Scientist: The target is a bacterial methylated-DNA-[protein]-cysteine S-methyltransferase DNA binding domain-containing protein.

Its sequence: MAKRGNRLHGDVAELSAFQLVYRLVRQIPPGRVLTYGQISARLGHLLSPAAVGWALHVCPADVPWHRVVNAQGRCSTERLPDFPPGLQRRLLEAEGVVFDPQGRLDLAYYAWDGGAGASFDDGKERQGP

The starting antibody Fv, numbered sequentially along each chain: VH: EVQLVQSGAEVKKPGASVKVSCKASGYTSTHNVTHWVRQAPGQGLEWIGGIAPGYDYTKYRRKFQGRVTMTADTSTSTVYMELSSLRSEDTAVYYCTRLGSENFGSARYYWGQGTLVTVSS VL: DVQVTQSPSSLSASVGDRVTITCRSSQSLTDDDGFSGLSWYLHKPGKAPQLLIYGASIRASGVPDRFSGSGSGTDFTLTISSLQPEDFATYYCLQDYYRTWTFGQGTKVEIK

Here is the predicted structure of the unmutated complex.
């Protein structure tokens, strides 16, 4: 049986580029963020940061799109016509995120590390590779 | 399937009001704004405003402020646009449109079929 | 506040011609991440407007490859590389970057 070059069930089971964005964004914990560029990079640049933004415009209701901000730590949806003004910021503030008077959050503080501390759960602490 | 279905054509006299409905089905996102756009005979497309159901959000083009009201019934996934103090230049086809995606492969604006509103004496 | 101007307002063309339409905005429509809130629509009488391009350059689902968009900042272009019979219509650019929408005045593409 030749499996080479034909991945019918695997191709159907593999997520679209938008669905890969959603899977990653669902993992971001409350009160933490990623940037559009960080999502793009984690997905091997399959999508540009702008394309990540478009995926989030149409995401399912269970995707925490509000946890994705621009490279300046700002809620990029504030001026966009398809988002109520202030919605993203209110959702982040409800999760404990603080913004400065210019509408920026502290990316160094709030950026999600992707679970680098998860290995601590097995009683081991690892530093780097 | 993603759809926007609008109410039927209306004939109104000057000074009356008209209320056009737009029912959405098949959408997975709940945060998007529904926009209203019209086209008068021989004219281009003109944005009227938008509403986000469930978020107490409306925004109107300044030209229409004071004459337009947009409301929603979230239980039926329906938004409404009401235009008051009608005049002959309000004769147009009125469209609703909303961003959505059927297959998570791309985003697109879905458009209602249009509602002709005729204002005549 | 945001003004959007298309050029030309009309043109005559034959099947197979390359068509170029421009759109200029009074304010930048491009953010620091390279996102551009500029869309192109096709509109025929009696039909709903059809989205062709969003994000300045991204073809909407089902739109043929002959349609392409380019530009950033305040200057944007729609190109139809080889005009087809179904492409005779009025074309609109739309700034959907800000909370308000602004349509350009339209470009009518007519058969020569």
């Amino acid at each position: 049986m030749a499996k080479r070059g034909n991945r019918l069930h695997g191709d159907v089971a593999e997520l679209s580029a938008f669905q890969l964005v959603y899977r990653l964004v669902r993992q971001i914990p409350p009160g933490r963020v990623l940037t559009y560029g960080q999502i793009s990079a984690r997905l091997g640049h399959l999508l540009s940061p702008a394309a990540v933004g478009w995926a989030l415009h149409v995401c399912p209701a269970d995707v925490p799109w509000h946890r994705v901000v621009n490279a300046q730590g700002r809620c990029s949806t504030e001026r966009l016509p398809d988002f109520p003004p202030g919605l993203q910021r209110r959702l982040l503030e409800a999760e404990g995120v603080v913004f400065d008077p210019q509408g920026r959050l502290d990316l160094a503080y709030y950026a999600w590390d992707g679970g680098a501390g998860a290995s601590f759960d097995d009683g081991k602490e690892r530093q780097g590779p | 399937e993603v759809q926007l279905v609008q109410s039927g054509a209306e004939v109104k006299k000057p000074g009356a009001s008209v209320k056009v409905s737009c029912k959405a089905s098949g959408y997975t996102s709940t945060h998007n704004v529904t926009h209203w756009v019209r086209q008068a005979p021989g004219q281009g497309l003109e944005w009227i405003g938008g509403i986000a159901p469930g978020y107490d959000y409306t925004k109107y083009r300044r030209k229409f402020q004071g004459r337009v009201t947009m409301t929603a019934d979230t239980s039926t996934s329906t938004v409404y646009m009401e235009l008051s103090s009608l005049r002959s230049e309000d004769t147009a086809v009125y469209y609703c449109t909303r961003l959505g995606s059927e297959n998570f492969g791309s985003a697109r604006y879905y458009w209602g079929q249009g509602t002709l509103v005729t204002v005549s004496s | 506040d945001v003004q959007v101007t298309q050029s030309p307002s009309s043109l005559s063309a034959s099947v197979g011609d390359r068509v170029t339409i421009t759109c200029r905005s009074s304010q930048s429509l491009t953010d620091d991440d390279g996102f551009s809130g500029l869309s192109w629509y096709l509109h025929k009488p009696g039909k709903a407007p059809q989205l062709l391009i969003y994000g300045a350059s991204i073809r909407a689902s089902g739109v043929p490859d002959r349609f392409s968009g380019s530009g950033s900042g305040t200057d944007f272009t729609l190109t139809i590389s080889s005009l087809q019979p179904e492409d005779f219509a009025t074309y609109y650019c739309l700034q959907d970057y800000y909370r308000t929408w602004t349509f350009g005045q339209g470009t009518k593409v007519e058969i020569k």

Colleague: All structures and outcomes here are computed predictions, untested by experiment.

Scientist: The first step pairs heavy Y55L with light R99Y. Heavy Tyr55 rests on target Pro84 and Leu87, while light Arg99 touches target Pro85 and shares a backbone hydrogen bond with Arg79. Would this variant bind better or worse than our starting reference?

Colleague: Far worse, by prediction. No reliable bound arrangement emerges. Both mutations may disturb the fit against the same target loop, but their effects cannot be separated.

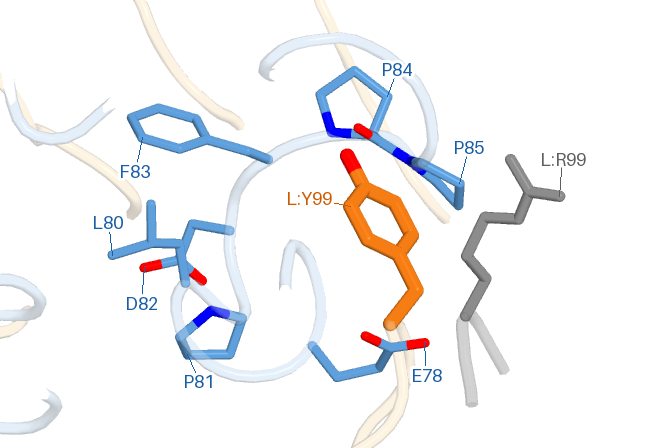
Light R99Y beside target Glu78 and Leu80 through Pro85, with the old side chain gray, the new one orange and target residues blue. These views use one predicted model apiece and draw its polar contacts as dashes; only those that persist from model to model count as bonds in the text.

Scientist: Light Gly55 only grazes target Trp54. Is binding enhanced by light G55R?

Colleague: No, predicted binding is essentially unaltered, so the reference stays. Arginine brushes target Ala50, Gly53, Trp54 and His57, and the pose shifts, trading some contacts for others. There seems to be room for a long side chain but little for it to grip.

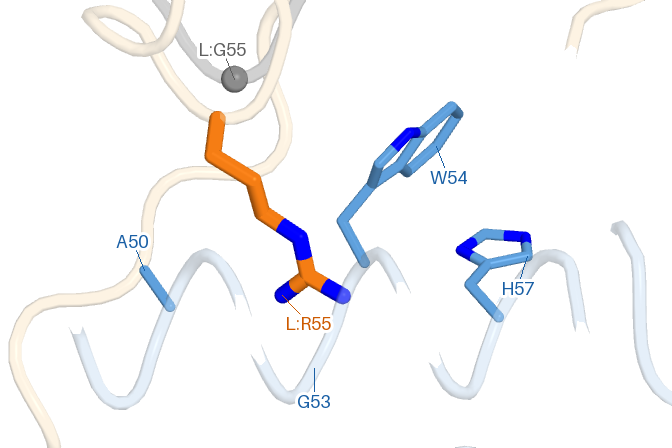
Light G55R with target Ala50, Gly53, Trp54 and His57.

Scientist: Heavy Tyr57 lies against target Pro84 and Pro85, and light Phe35 against target Trp54 and Leu80. Does heavy Y57R with light F35A reduce the binder's hold?

Colleague: Yes, the modelled hold is greatly reduced, with no dependable pose. Aromatic rings offer broad surfaces to proline and other nonpolar side chains. Losing two probably costs that packing, though neither mutation can be blamed alone.

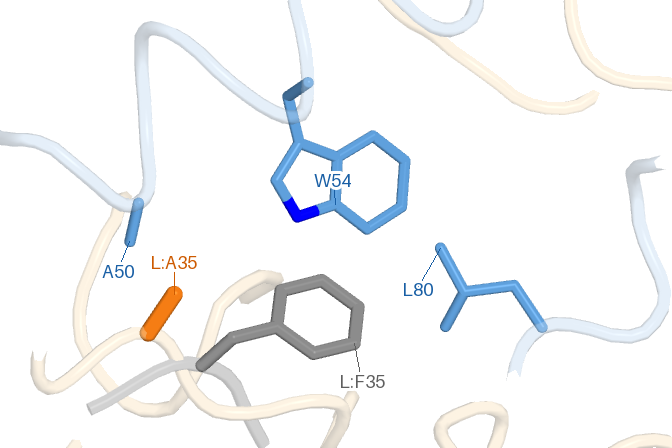
Light F35A with target Ala50, Trp54 and Leu80.

Scientist: Heavy Leu99, in CDR-H3, nestles among target Trp54, His57, Val58 and Asp82. Is heavy L99D deleterious to binding?

Colleague: Yes, it is predicted to be severely deleterious, and the binder cannot be placed with confidence. Aspartate would likely bury a negative charge against nonpolar side chains, close to the already negative target Asp82.

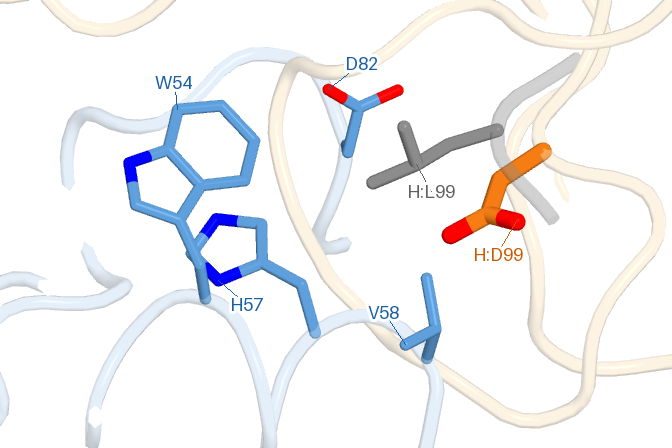
Heavy L99D, laid onto the reference pose, with target Trp54, His57, Val58 and Asp82.

Scientist: Heavy His31 hydrogen-bonds to the backbone of target His57 and touches Trp65 and Phe83. Hypothetically, would heavy H31M make binding worse or better?

Colleague: Neither, in the predictions. Methionine keeps only the contact with target Trp65, and heavy Val33 loses its backbone bond to target Asp82. The histidine's hydrogen bond appears dispensable.

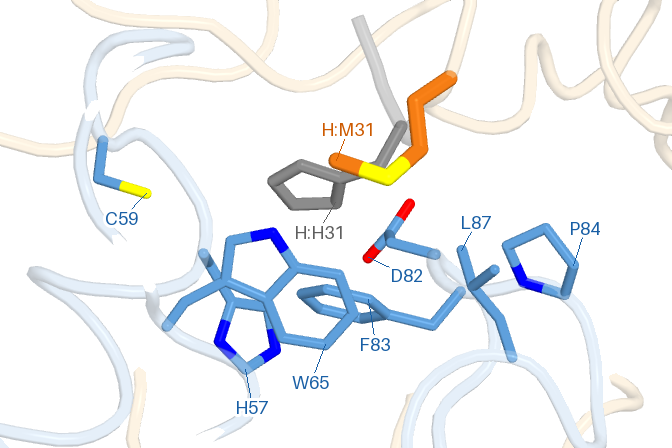
Heavy H31M with target His57, Trp65, Asp82 and Phe83.

Scientist: Heavy Y57L alone replaces the CDR-H2 ring lying on target Pro84 and Pro85. Would it bind better or worse than the reference?

Colleague: It is expected to bind far worse, and no trustworthy pose remains. Leucine is hydrophobic too, so the prolines probably need something more particular to tyrosine, such as its flat face or its reach.

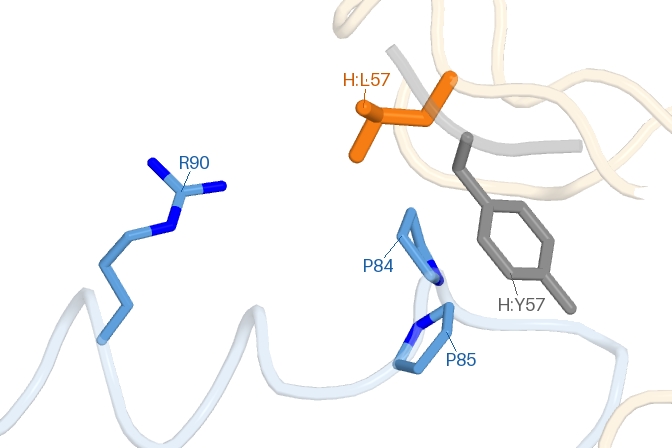
Heavy Y57L with target Pro84, Pro85 and Arg90.

Scientist: Heavy Gly105, in CDR-H3, just reaches target Phe18. Is binding enhanced by heavy G105D?

Colleague: Yes, computed binding is enhanced, and this becomes the reference. Aspartate only skims target Ser16 and Phe18, while light Phe35 leaves target Leu80. Those contacts explain little, though a negative charge may suit the start of the target helix at Ala17, where backbone amides tend to lack partners.

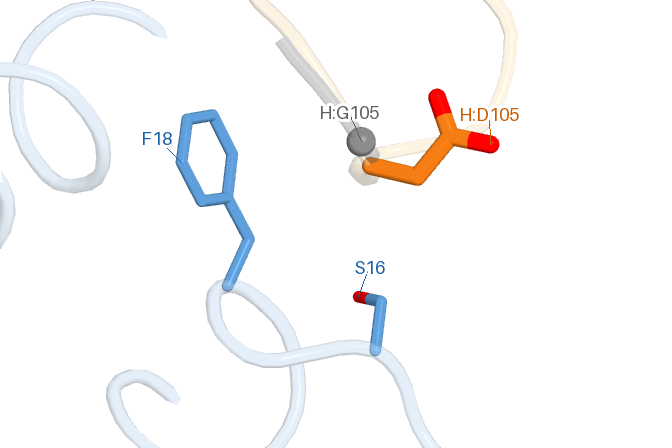
Heavy G105D with target Ser16 and Phe18.

Scientist: In this reference, light Arg99 hydrogen-bonds to the target backbone at Thr77, Glu78, Leu80 and Phe83, and leans on Pro85. Does light R99P reduce the hold?

Colleague: Yes, the predicted hold falls sharply. Proline makes only glancing contact with target Arg79, Pro81 and Pro85, and heavy Val33 and His35 lose their bonds to target Asp82. Arginine can donate hydrogen bonds to several carbonyls at once and proline to none, which likely leaves this loop unanchored.

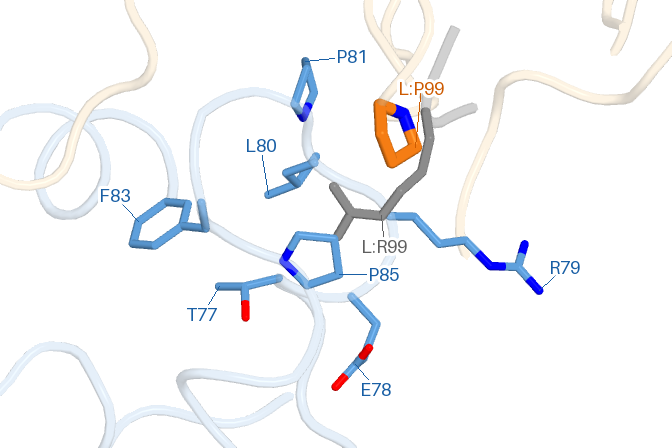
Light R99P with target Thr77 through Pro81, Phe83 and Pro85.

Scientist: Next come heavy H31I and S101F. Heavy His31 contacts target His57, Trp65 and Phe83, and heavy Ser101 touches target Val58. Is the pair deleterious?

Colleague: Yes, strongly so in the model. Isoleucine meets target Trp65, Asp82 and Phe83 without the bond to His57, and phenylalanine meets target Tyr22 and Val58. Meanwhile, heavy Val33 and Ala52 lose contacts with target Pro81, Asp82 and Pro84. Since methionine is tolerated at heavy 31, branching there or bulk at heavy 101 is a likelier cause than the missing histidine bond.

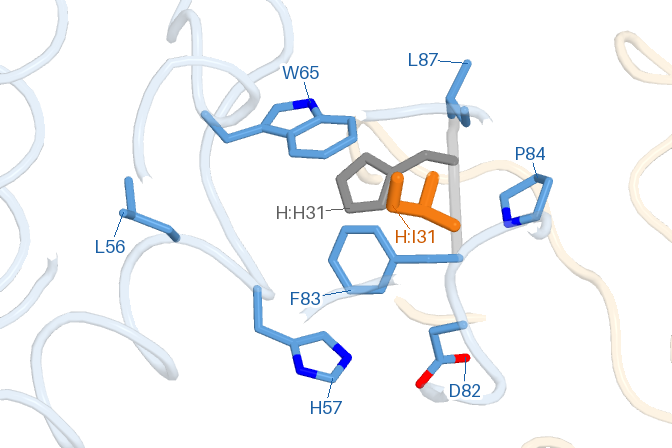
Heavy H31I with target His57, Trp65, Asp82 and Phe83.

Scientist: Heavy Asn32 also hydrogen-bonds to the backbone of target His57. Would heavy N32P make binding worse or better?

Colleague: Neither, as computed. Proline has no lasting target contact. Elsewhere, heavy Phe104 gains target Cys59 and light Ile58 gains target Ala51, while bonds to target Ser16 and Asp82 disappear. The gains and losses may roughly cancel.

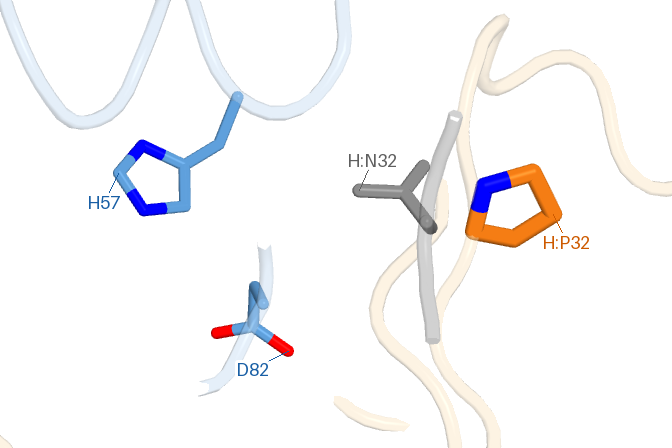
Heavy N32P with target His57 and Asp82.

Scientist: Heavy Phe104 sits against target Tyr22 and Pro60, its backbone bonding to Ser16, and heavy Ala107 touches target Trp54 and Val58. Would heavy F104G with A107P bind better or worse than the reference?

Colleague: Better, by prediction, so both join heavy G105D in the reference. Glycine merely grazes target Phe18 and Tyr22, while proline fits against target Phe18, Trp54 and Val58. Glycine's freedom and proline's rigidity may together shape CDR-H3 favorably, but this step isolates neither.

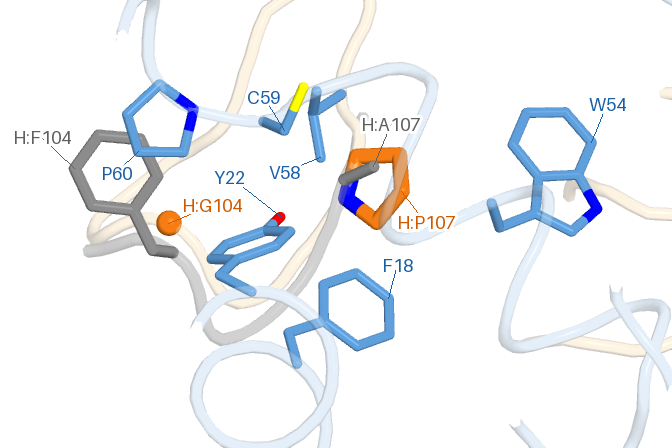
Heavy F104G and A107P with target Phe18, Tyr22, Trp54, Val58 and Pro60.

Scientist: Light Asp33 now touches target Tyr36 and Pro49 and shares a backbone bond with Ala50. Light Arg99 bonds to the target backbone from Thr77 through Leu80 and at Phe83. Is binding enhanced by light D33A with R99Q?

Colleague: No, predicted binding is greatly diminished. Alanine scarcely reaches target Ala50, and glutamine keeps just the bond to target Glu78 and contact with Pro85. Shorter and neutral, glutamine probably cannot sustain arginine's network. That fits the other replacements at light 99, although light D33A may contribute.

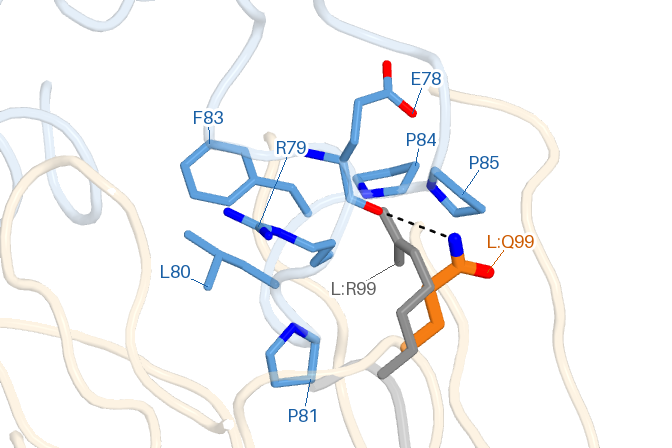
Light R99Q with target Glu78, Arg79, Leu80, Phe83 and Pro85.

Scientist: Heavy Val33, in CDR-H1, rests on target Asp82 and Phe83. Does heavy V33L reduce the hold?

Colleague: No, the modelled hold is about the same. Leucine adds contact with target Pro81, but heavy Tyr57 loses target Pro84, so the extra bulk seems only to exchange one contact for another.

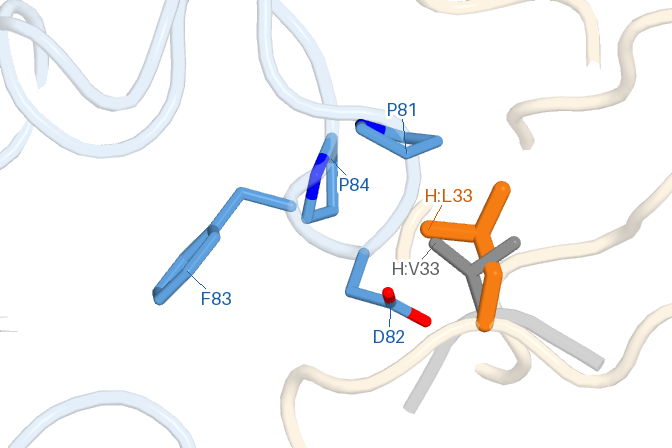
Heavy V33L with target Pro81 through Pro84.

Scientist: Light Asp96, in CDR-L3, lightly brushes target Pro81. Is light D96L deleterious?

Colleague: No, it is predicted to be neutral. Leucine settles against target Pro81, while light Arg99 loses its bond to target Thr77. Any benefit from the nonpolar contact may be offset by that loss.

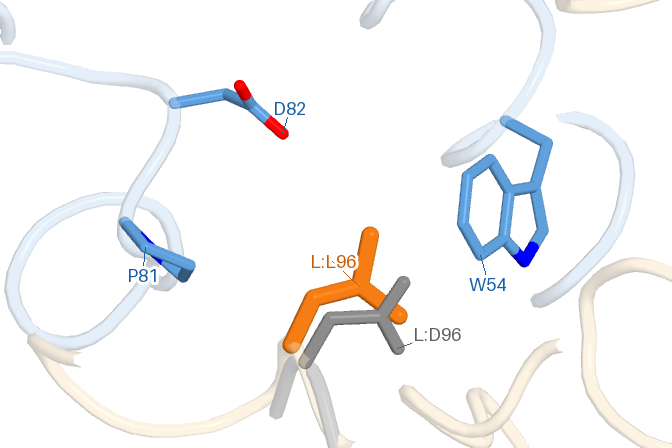
Light D96L with target Trp54, Pro81 and Asp82.

Scientist: Heavy V33A shortens the valine that touches target Asp82 and Phe83. Hypothetically, would that make binding worse or better?

Colleague: Better, in the predictions, and it is carried into the reference. Alanine retains target Asp82 and the pose shifts. Heavy Trp47 reaches target Pro81, and heavy Tyr55 and Tyr57 reach target Phe83, while heavy His31 and Ala52 give up contacts. A smaller side chain plausibly lets the target loop settle against these aromatic rings, as valine and leucine do not.

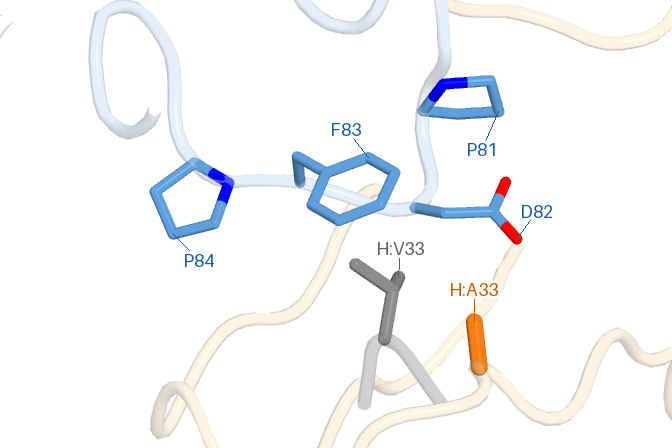
Heavy V33A with target Pro81 through Pro84.

Scientist: In the shifted pose, light Asp33 touches target Asn70 and Ala71, bonding to the latter's backbone. Would light D33Y bind better or worse than the reference?

Colleague: Worse, as modelled. Tyrosine lies instead against target Tyr36, Pro49 and Ala50, with a backbone bond to Ala50, and heavy Trp47 and Lys59 lose target Pro81. Accommodating the ring may draw the binder away from its fit on that loop.

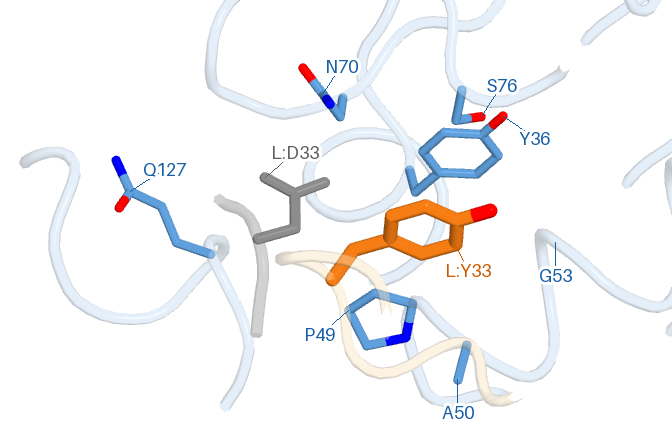
Light D33Y with target Tyr36, Pro49, Ala50 and Asn70.

Scientist: Heavy Pro107 rests on target Trp54, and light Asp96 skims target Arg79 and Leu80. Is binding enhanced by heavy P107A with light D96N?

Colleague: No, computed binding is essentially unaltered, and the reference stands. Alanine contacts target Phe18 and Trp54, while asparagine stays as peripheral as aspartate. Unless their effects cancel, neither the proline ring nor that negative charge seems essential here.

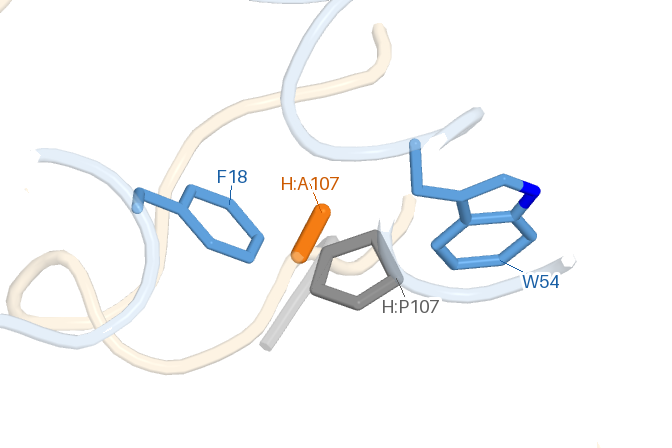
Heavy P107A with target Phe18 and Trp54.

Scientist: Which design is best overall?

Colleague: The one carrying heavy V33A, F104G, G105D and A107P, with the light chain unchanged. It is predicted to bind far better than the start, with a confidently modelled interface.

Its sequence: VH: EVQLVQSGAEVKKPGASVKVSCKASGYTSTHNATHWVRQAPGQGLEWIGGIAPGYDYTKYRRKFQGRVTMTADTSTSTVYMELSSLRSEDTAVYYCTRLGSENGDSPRYYWGQGTLVTVSS VL: DVQVTQSPSSLSASVGDRVTITCRSSQSLTDDDGFSGLSWYLHKPGKAPQLLIYGASIRASGVPDRFSGSGSGTDFTLTISSLQPEDFATYYCLQDYYRTWTFGQGTKVEIK

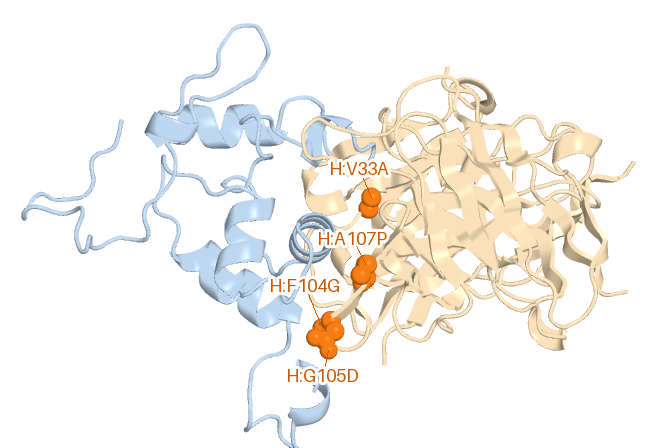
The whole final complex, with the target pale blue, the binder pale orange and side chains that differ from the start as orange spheres.

Scientist: What does this target want from a binder?

Colleague: The predictions favor a close grip on the target loop from Leu80 to Pro85 and the helical residues just before it. That means arginine at light 99 to bond to the backbone, tyrosine at heavy 57, and probably at heavy 55, to cover target Phe83 and the adjoining prolines, and a small residue at heavy 33 to leave room. Heavy Trp47 and light Trp101 meet target Pro81, and heavy His35 bonds to target Asp82, though no step varies those three.

On the target helix bearing Trp54, His57 and Val58, they favor nonpolar leucine at heavy 99 and a compact proline or alanine at heavy 107. Near target Ser16 through Phe18, they favor aspartate at heavy 105 and possibly glycine at heavy 104, both of which form hydrogen bonds there in the final model.

They argue against aspartate at heavy 99, tyrosine at light 33, replacing light Arg99 or heavy Tyr57, and combining heavy H31I with S101F. A larger side chain can add contacts of its own without improving predicted binding, especially when the grip on the target loop loosens in exchange.